# Reading a nanobody interface on a receiver domain

## The surface and the starting pose

The target is a response regulator receiver domain protein from Planctomycetes bacterium Pan216. Receiver domains belong to bacterial two-component signalling, where they typically accept a phosphate group on an aspartate. The binder is a nanobody, a single antibody domain with three variable loops, CDR1 to CDR3. All structures and outcomes described here were computed; none was measured in a laboratory. Residues are numbered sequentially along each chain, not by an antibody scheme.

Target sequence: MSHWILVVDHQPRSRHLLREELERDFHVVAPESGRAARRLLEDMIFDLAIIDMRLPDVNVPEWLDDIGDHTAFFALADEGELVSASHILLDALHYGAERVFEKNVPAHYILDSVRAYFESDCFADRQACRKVPMRFVQKHAACV

Starting nanobody: EVQLVESGGGLVQAGGSLRLSCVASGINLSFFIMAWYRQPPGNERDWVATIFRGLTLYADSVKGRFTVSRDNAKNTLYLQMNSLEPEDTATYYCWDNAFQIWGQGTLVTVSS

The predicted pose of the binder on its target:
């Protein structure tokens, strides 16, 4: 059974590369903006979302609060001048991201991680995911 | 195949030190969030420390005593444990976020 993935990345080159890699195994929808992605989530069910934390057109923390209860997600971030990718991605775990990646990571690692996620107990049954809580991670409830 | 293999556990007197190692294969650990957890006898796994790039985080119970670090050339994660207490007795595991893989664990016993 082929899974459906939403890829939300406003940068065309990284969006295209990630879409091409994931389409080897999965059905991918890759809108050009956060607003377009929000509309798709109103009408479609995705098995996983992969979301750039640095979207110019949506308030990402507010949006993640909306989708985190309904759709599992991975988070991506580039390095930035004001807030480092490390801090943004650790915050994304706080908001319930299943996994996080810097955008410069080779795309095959993301594909392999998505494959592993869909084979995991956490995807099959969220109750079966035995997550040892970190103090900061307990607020995220990523696998409840 | 992605594997994490811990080593360096053993028996140590209270106040002593140990350094644990976690060797990764099948991935380049420098790209990913890595963490140490521990499981005391008869209890659940507790988070100990996290490392991502130059950022490190520690559980309150180990702050100032434990240091997480890595050697990217050896693809190895370390946990330096100083001023060990009997309450630190546990099986220590390394973990990666990207694949959510655990190592087999290494037992640390701290005697009084």
């Amino acid at each position: 059974m082929s899974h459906w993935i939403l890829v939300v990345d406003h940068q065309p080159r990284s969006r295209h590369l990630l879409r091409e890699e994931l389409e080897r195994d999965f059905h991918v929808v890759a809108p050009e903006s956060g607003r377009a992605a929000r509309r798709l989530l109103e009408d479609m069910i995705f098995d996983l979302a992969i979301i750039d934390m640095r979207l110019p057109d949506v308030n990402v923390p507010e949006w993640l609060d909306d989708i985190g209860d309904h759709t599992a997600f991975f988070a991506l971030a580039d390095e930035g001048e004001l807030v480092s990718a490390s801090h943004i991605l650790l915050d994304a775990l706080h908001y319930g991201a299943e996994r996080v990646f810097e955008k410069n990571v080779p795309a095959h690692y993301i594909l392999d991680s998505v494959r592993a996620y869909f084979e995991s107990d956490c995807f099959a049954d969220r109750q079966a995911c035995r997550k040892v809580p970190m103090r900061f991670v307990q607020k995220h409830a990523a696998c409840v | 195949e992605v594997q994490l293999v811990e080593s360096g556990g053993g028996l140590v007197q209270a106040g002593g030190s140990l350094r644990l190692s976690c060797v990764a294969s099948g991935i380049n650990l420098s790209f990913f969030i890595m963490a140490w957890y521990r499981q005391p006898p008869g209890n659940e796994r507790d988070w100990v420390a996290t490392i991502f790039r130059g950022l490190t985080l520690y559980a309150d119970s180990v702050k100032g005593r434990f240091t997480v670090s890595r050697d990217n050339a050896k693809n190895t994660l370390y946990l330096q444990m100083n001023s060990l207490e009997p309450e630190d007795t546990a099986t220590y595991y390394c973990w990666d976020n990207a694949f959510q893989i655990w190592g087999q664990g290494t037992l640390v016993t701290v005697s009084s």

The starting nanobody sat across a strand of the target, Arg99 to Glu102, and the helices and loops beside it. From CDR1, Phe31 lay against the target's Val105, Pro106 and Tyr109, Phe32 against Phe101 and Tyr109, and Ile33 against Leu90 and Val100. From CDR2, Phe52 and Leu55 covered the helix around Ser86, while Arg53 formed a salt bridge with Glu102. CDR3 ran along the strand, with Phe99 reaching the target's Tyr109, Asp112 and Ser113. This design was the first parent, the running best to which each mutant was compared.

## CDR3 and CDR1 along the strand

The first mutant was A98V, in CDR3. Ala98 made backbone hydrogen bonds to the target's Arg99 and Ser113, and its small side chain rested on Phe101. The mutant ranked worse, so the parent stayed. The model gave no reliable placement for Val98, so its contacts are unknown. Valine is bulkier than alanine, and the spot may have had little room for it.

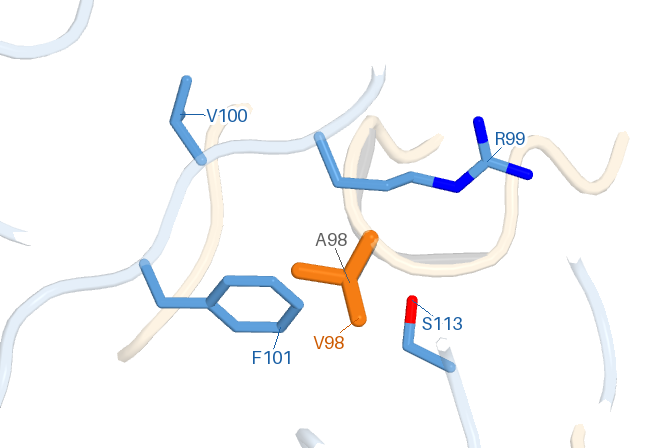
A98V in close-up, with the old side chain gray, the new one orange, and the target's Arg99, Val100, Phe101 and Ser113 blue. These views use one predicted model apiece and draw its polar contacts as dashes; the description keeps to bonds found in a majority of the models.

The next mutant changed CDR1 at three places: I27W/F31V/F32W. Ile27 touched the target's Tyr109, and the two phenylalanines covered Phe101, Val105, Pro106 and Tyr109. The modelled interaction got far weaker, and the parent was kept. No trustworthy pose emerged. The new side chains differed greatly in size from the old ones, which may have upset the packing, but the three mutations cannot be judged separately.

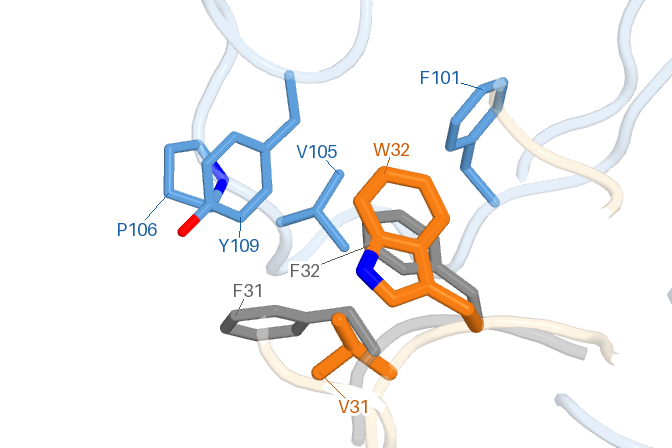
F32W and F31V in close-up, with the target's Phe101, Val105, Pro106 and Tyr109.

A98L returned to the alanine that sat on the target's Phe101 and bonded through its backbone to Arg99 and Ser113. This mutant also ranked worse than the unchanged parent, again without a dependable pose. Leucine, like valine, is larger than alanine, so the same inference about limited space fits both.

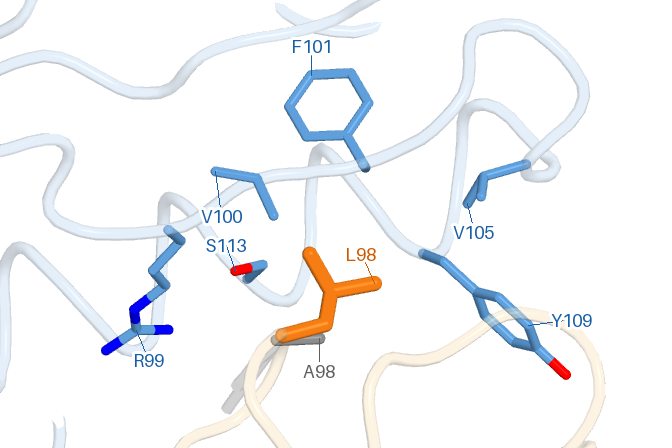
A98L in close-up, with the target's Arg99, Val100, Phe101, Val105, Tyr109 and Ser113.

The mutant N28P/F31Y/F32V/I33L rewrote much of CDR1. In the parent, Asn28 made a backbone hydrogen bond to the target's Tyr109, and the other three residues made the hydrophobic contacts described at the start. The modelled interaction got far stronger, and this mutant became the new parent. Pro28 rested on Tyr109, Val32 on Phe101, and Leu33 on Phe136. Tyr31 contacted the target's Glu102, Asn104, Val105 and Pro106, with a backbone-to-backbone hydrogen bond to Glu102. Elsewhere, the nanobody's Asp46 gained a salt bridge with the target's Arg135. Tyrosine, aromatic but with a polar hydroxyl, plausibly suits that mixed patch, though the gain belongs to the four mutations together.

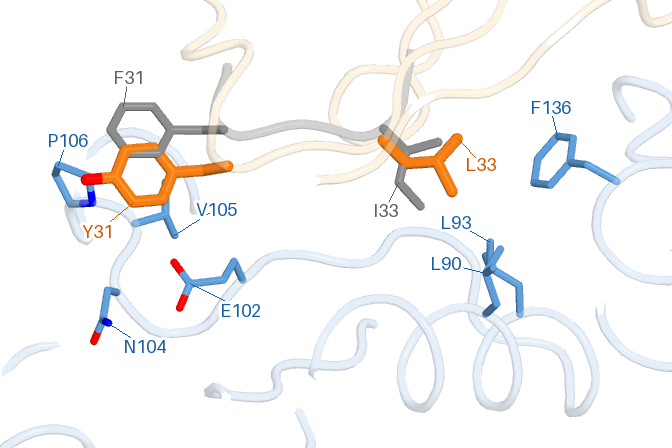
F31Y and I33L in close-up, with the target's Leu90, Leu93, Glu102, Asn104, Val105, Pro106 and Phe136.

## The loop ends and the CDR2 face

P28L/L55S/L57S/F99H touched all three loops. In the new parent, Pro28 met the target's Tyr109, Leu55 met Ser86 and Leu90, Leu57 met Phe136 and His140, and Phe99 met Asp112 and Ser113. The mutant ranked far worse, and the parent stood. Its contacts could not be read with confidence. Two leucines became small, polar serines, which may have cost hydrophobic contact, but any of the four mutations could have contributed.

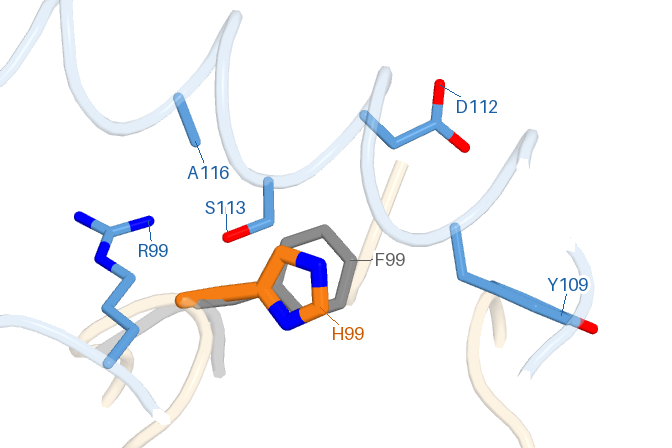
F99H in close-up, the variant laid onto the earlier design's pose, with the target's Arg99, Tyr109, Asp112, Ser113 and Ala116.

In P28M/Y31N/F99R, the mutations fell on the proline against the target's Tyr109, the tyrosine spanning Glu102 to Pro106, and the phenylalanine by Asp112 and Ser113. Again the predicted interaction got far weaker, leaving the parent in place and no settled pose to inspect. Two aromatic side chains had been exchanged for polar ones, a likely loss of packing, though the mutant does not show which mutation mattered most.

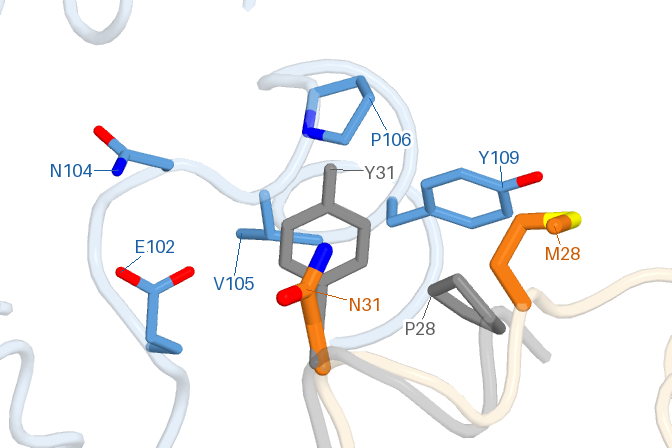
Y31N and P28M in close-up, the variant laid onto the earlier design's pose, with the target's Glu102, Asn104, Val105, Pro106 and Tyr109.

P28I/N97Q/A98P/F99H changed Pro28 and three neighbours in CDR3. Asn97 used its side chain to hydrogen-bond to the backbone of the target's Glu98 and Val100, and lay against Arg99. Ala98 still bonded through its backbone to Arg99 and Ser113, while Phe99 touched Asp112 and Ser113. This mutant ranked far worse than the parent, which was retained. The pose was too uncertain to show new contacts. Proline restricts the backbone, so A98P may have disturbed those bonds, but it was one change among four.

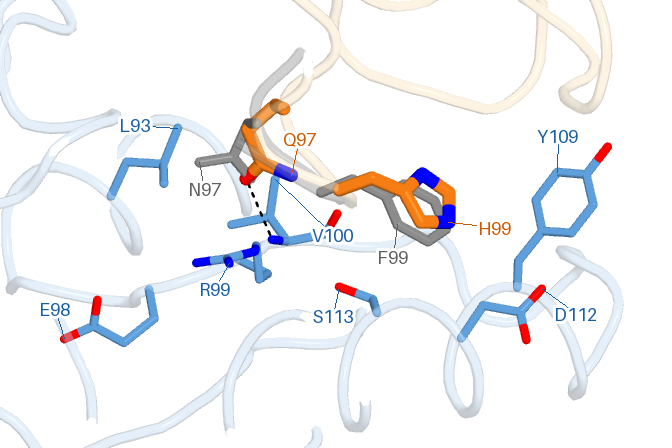
N97Q and F99H in close-up, with the target's Leu93, Glu98, Arg99, Val100, Tyr109, Asp112 and Ser113.

G26D/V32I/Y58E/N97S spread its mutations more widely. Gly26 only grazed the target's Tyr109, Val32 sat on Phe101, Tyr58 made a backbone hydrogen bond to Lys139, and Asn97 held the backbone of Glu98 and Val100. The modelled interaction got far weaker, and the parent was unchanged. With no clear pose, the new contacts remain unknown. Serine is shorter than asparagine and may not have replaced both of its bonds; the other three mutations leave that open.

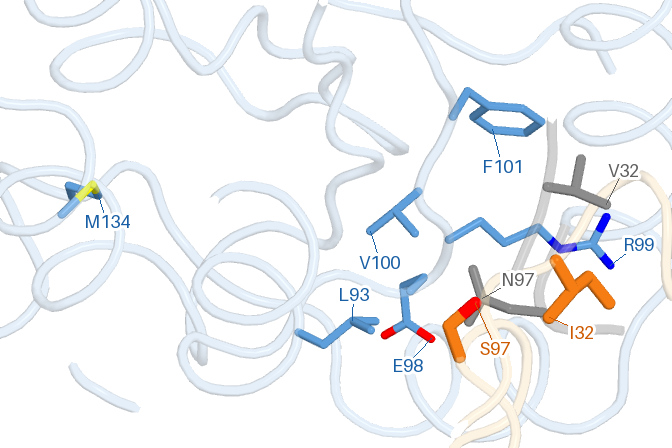
N97S and V32I in close-up, with the target's Leu93, Glu98, Arg99, Val100, Phe101 and Met134.

The mutant R53G/L55I/F99H combined two CDR2 positions with one in CDR3. Arg53 formed salt bridges with the target's Glu79 and Glu102, Leu55 covered Ser86 and Leu90, and Phe99 met Asp112 and Ser113. It ranked far worse, so the parent carried on. No firm contacts could be assigned to the new residues. Histidine is more polar than phenylalanine and may have packed less well, but the result belongs to the whole set.

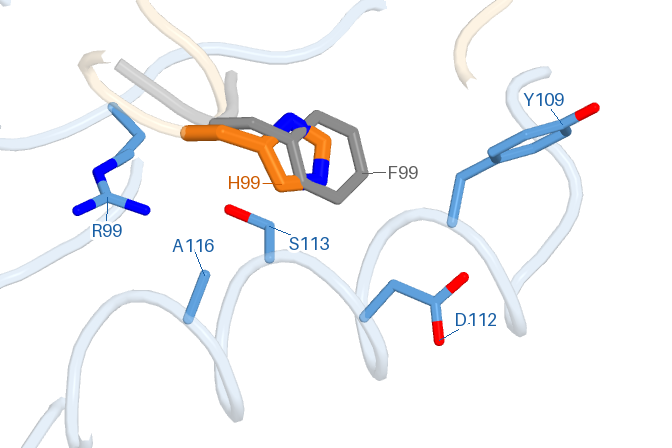
F99H in close-up, with the target's Arg99, Tyr109, Asp112, Ser113 and Ala116.

## Around Glu102 and Tyr109

Y31N/R53G/L57V/Y58F altered Tyr31 on the target's Glu102 to Pro106 stretch, Arg53 with its salt bridges to Glu79 and Glu102, Leu57 on Phe136 and His140, and Tyr58 with its backbone bond to Lys139. The mutant's predicted interaction was far weaker, and the parent remained. This time the contacts could be read. Asn31 made only light contact with Glu102, Asn104 and Val105, Gly53 brushed Ser86, and residues 57 and 58 had no lasting contact. Phe52 gained a backbone hydrogen bond to Ser86, but the nanobody's Asp46 and Asp60 lost salt bridges with the target's Arg135 and Lys139. Asparagine is smaller than tyrosine and not aromatic, which probably explains the thinner contact at position 31, not necessarily the whole decline.

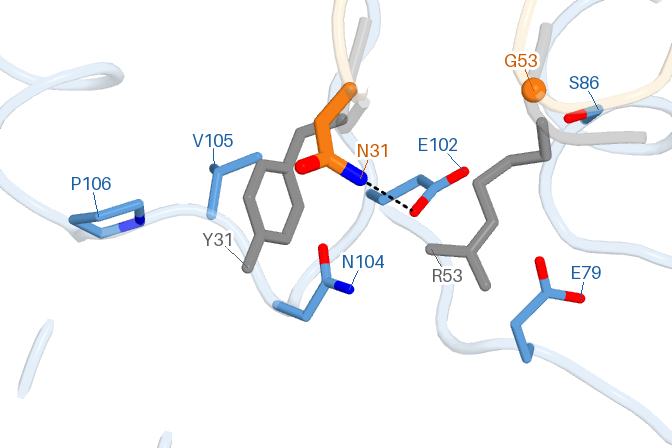
Y31N and R53G in close-up, with the target's Glu79, Ser86, Glu102, Asn104, Val105 and Pro106.

F99H was then made alone, replacing the phenylalanine that touched the target's Asp112 and Ser113. The mutant ranked far worse, and the parent kept its place. Its pose was not reliable, but the outcome could now be assigned to this one mutation. The likely reason is that histidine, smaller and more polar, is a poor substitute for phenylalanine's hydrophobic ring.

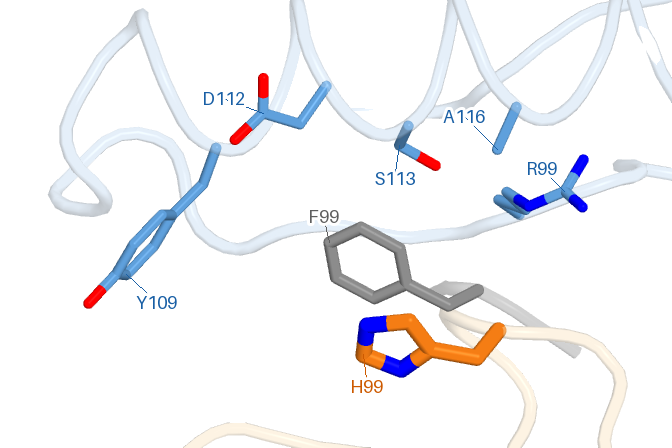
F99H as a single mutation in close-up, with the target's Arg99, Tyr109, Asp112, Ser113 and Ala116.

P28L was also made alone, at the proline resting on the target's Tyr109. The modelled interaction got far weaker, and Pro28 stayed in the parent. Leu28 still lay against Tyr109 and even gained a backbone hydrogen bond to it. Next door, however, Tyr31 shifted towards Tyr109, losing its backbone bond with the target's Glu102 and its contact with Asn104, and the nanobody's Thr50 left Phe136. Those losses may account for part of the drop; the contacts at position 28 itself do not explain it.

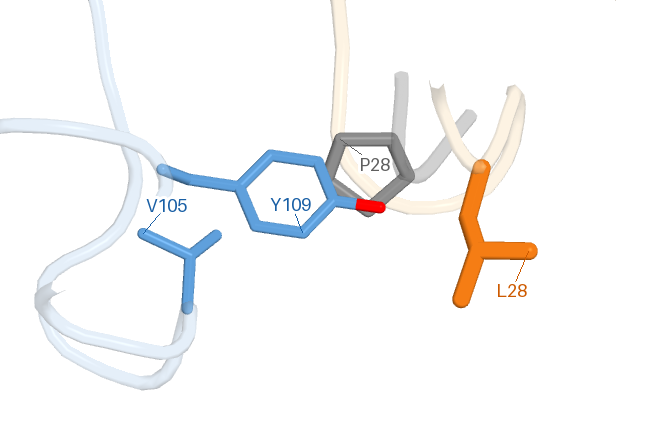
P28L in close-up, with the target's Val105 and Tyr109.

## Asn97 and the CDR2 tip

N97L isolated the asparagine whose side chain bonded to the backbone of the target's Glu98 and Val100. The mutant ranked far worse, and the parent was kept. Although the new pose was unclear, a simple inference is available: leucine's side chain cannot form hydrogen bonds, so it could not replace those of asparagine.

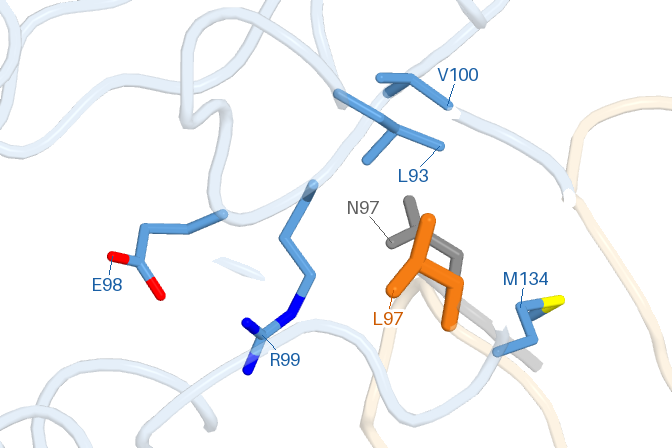
N97L in close-up, with the target's Leu93, Glu98, Arg99, Val100 and Met134.

P28E/F52L/F99H joined Pro28 on the target's Tyr109 and Phe99 by Asp112 and Ser113 with Phe52, which lay on Ser86, Leu89 and Val100. The modelled interaction got far weaker, with no change of parent and no dependable pose. F99H alone had already given a large drop, so its polar ring may be enough to explain much of this one. The mutant therefore says little about P28E or F52L.

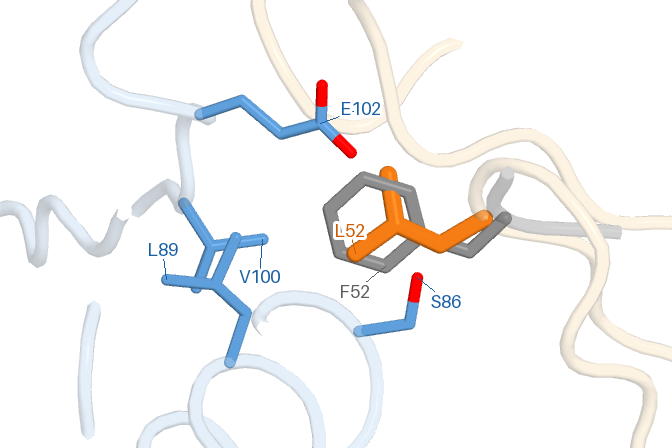
F52L in close-up, with the target's Ser86, Leu89, Val100 and Glu102.

F52M/R53L/L55G changed three nearby CDR2 residues: Phe52 on the target's Ser86, Leu89 and Val100, Arg53 bridging to Glu79 and Glu102, and Leu55 on Ser86 and Leu90. It ranked far worse, and the parent survived. The model offered no firm view of the new contacts. Glycine has no side chain to replace leucine's hydrophobic one, a probable loss at position 55, but the three effects remain tangled.

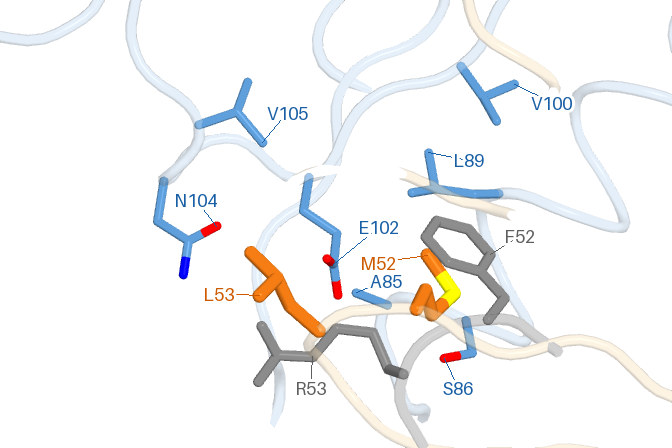
F52M and R53L in close-up, with the target's Ala85, Ser86, Leu89, Val100, Glu102, Asn104 and Val105.

## CDR2 beside Ser86, CDR1 beside Glu102

F52L was made on its own, at the phenylalanine covering the target's Ser86, Leu89 and Val100. The mutant ranked better and became the parent. Leu52 kept contact with Ser86 and Leu89, gave up Val100, and gained a backbone hydrogen bond to Ser86. Leucine is smaller than phenylalanine but still hydrophobic, which may have allowed the closer approach without giving up the greasy contact.

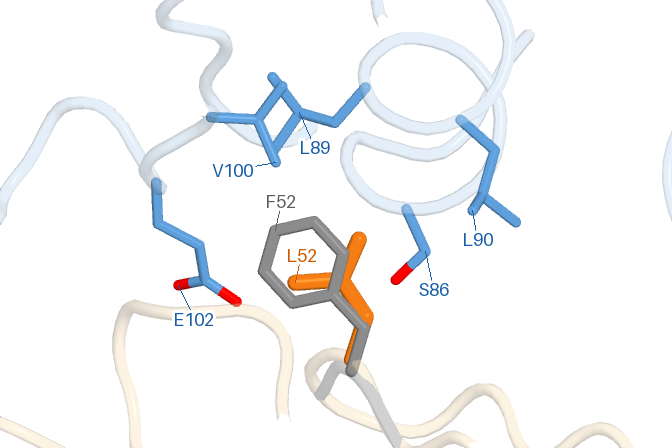
F52L as a single mutation in close-up, with the target's Ser86, Leu89, Leu90, Val100 and Glu102.

Y31H tested the tyrosine that touched the target's Glu102, Asn104, Val105 and Pro106 and shared a backbone hydrogen bond with Glu102. The predicted interaction got far weaker, and Tyr31 stayed in the parent. The histidine's contacts could not be placed with confidence. Its smaller, more polar ring probably covered the hydrophobic part of this patch less well.

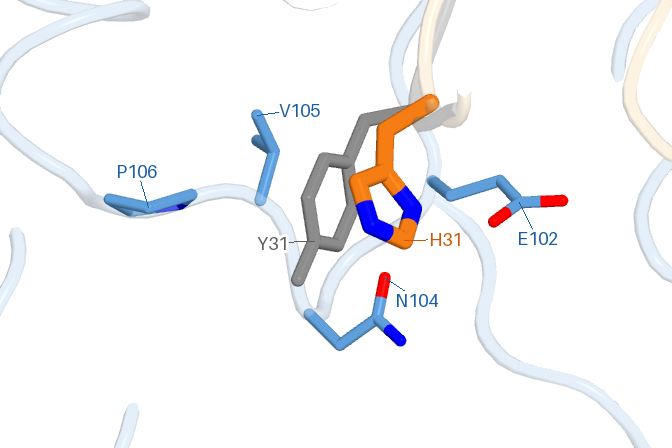
Y31H in close-up, with the target's Glu102, Asn104, Val105 and Pro106.

R53G/G54S/T56I changed the tip of CDR2. Arg53 formed salt bridges with the target's Glu79 and Glu102, Gly54 lightly brushed Ser86, and Thr56 had no steady contact. The mutant ranked better and replaced the parent. Gly53 made a backbone hydrogen bond to Glu102 in place of the salt bridges, Ser54 still only brushed Ser86, and Ile56 touched nothing lasting. Leu55 gained the target's His87, while Tyr31, Tyr37 and Leu57 each lost a contact. The new backbone bond may partly compensate for the lost charge pairs, but the contacts do not fully explain the gain or divide it among the three mutations.

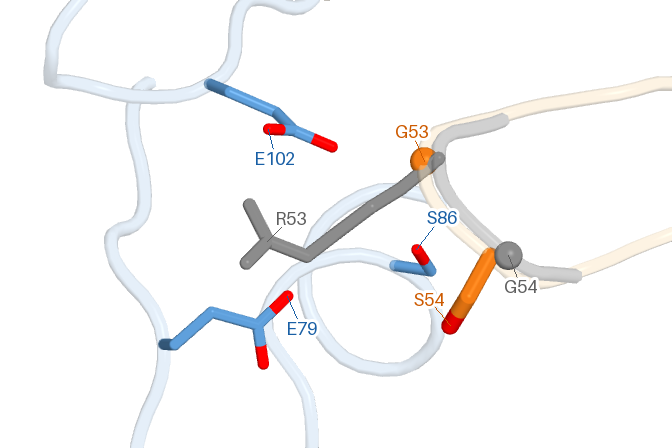
R53G and G54S in close-up, with the target's Glu79, Ser86 and Glu102.

## The finished interface

The overall best design was this last parent, carrying N28P/F31Y/F32V/I33L, F52L and R53G/G54S/T56I. It ranked far better than the starting nanobody, and its predicted interface was confident.

Final nanobody: EVQLVESGGGLVQAGGSLRLSCVASGIPLSYVLMAWYRQPPGNERDWVATILGSLILYADSVKGRFTVSRDNAKNTLYLQMNSLEPEDTATYYCWDNAFQIWGQGTLVTVSS

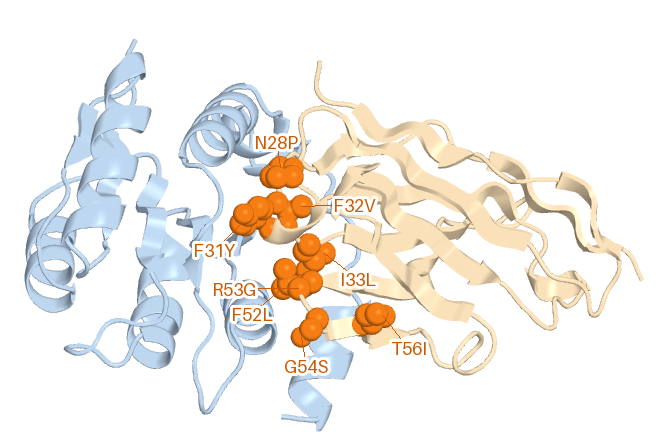
The whole final complex, with the target pale blue, the binder pale orange, and the side chains that differ from the start shown as orange spheres.

## What this target wants from a binder

The predictions favored a CDR3 that fits the target's strand closely. Position 97 called for asparagine, whose side chain bonded to the backbone of Glu98 and Val100; leucine alone was far worse, while glutamine and serine failed only in mixed mutants. Position 98 favored a small residue: valine and leucine each ranked worse alone, and proline appeared only in a poor combination. Position 99 favored phenylalanine beside Asp112 and Ser113. Histidine alone was far worse, and arginine did no better in company.

In CDR1, the predictions favored tyrosine at position 31, across Glu102 to Pro106, and proline at 28, against Tyr109. Histidine at 31 and leucine at 28 each caused large drops alone. Valine at 32 and leucine at 33 came with the successful set, so their separate worth is unknown.

In CDR2, a medium-sized hydrophobic residue suited position 52: leucine beat phenylalanine beside Ser86 and Leu89. Leucine at 55 also seems worth keeping against Ser86, His87 and Leu90, although its replacements were never tested alone. The salt bridges of Arg53 looked dispensable when glycine came with Ser54 and Ile56, but glycine also appeared in two poor mixtures, so its value may depend on its neighbours.

For this surface, then, the predictions advise against bulk at 98, a greasy side chain at 97, and a histidine in place of the aromatic residues at 31 or 99. They also teach a broader habit: a contact that survives, as at Leu28, does not guarantee a good interface, and a contact that disappears, as at Arg53, does not condemn one.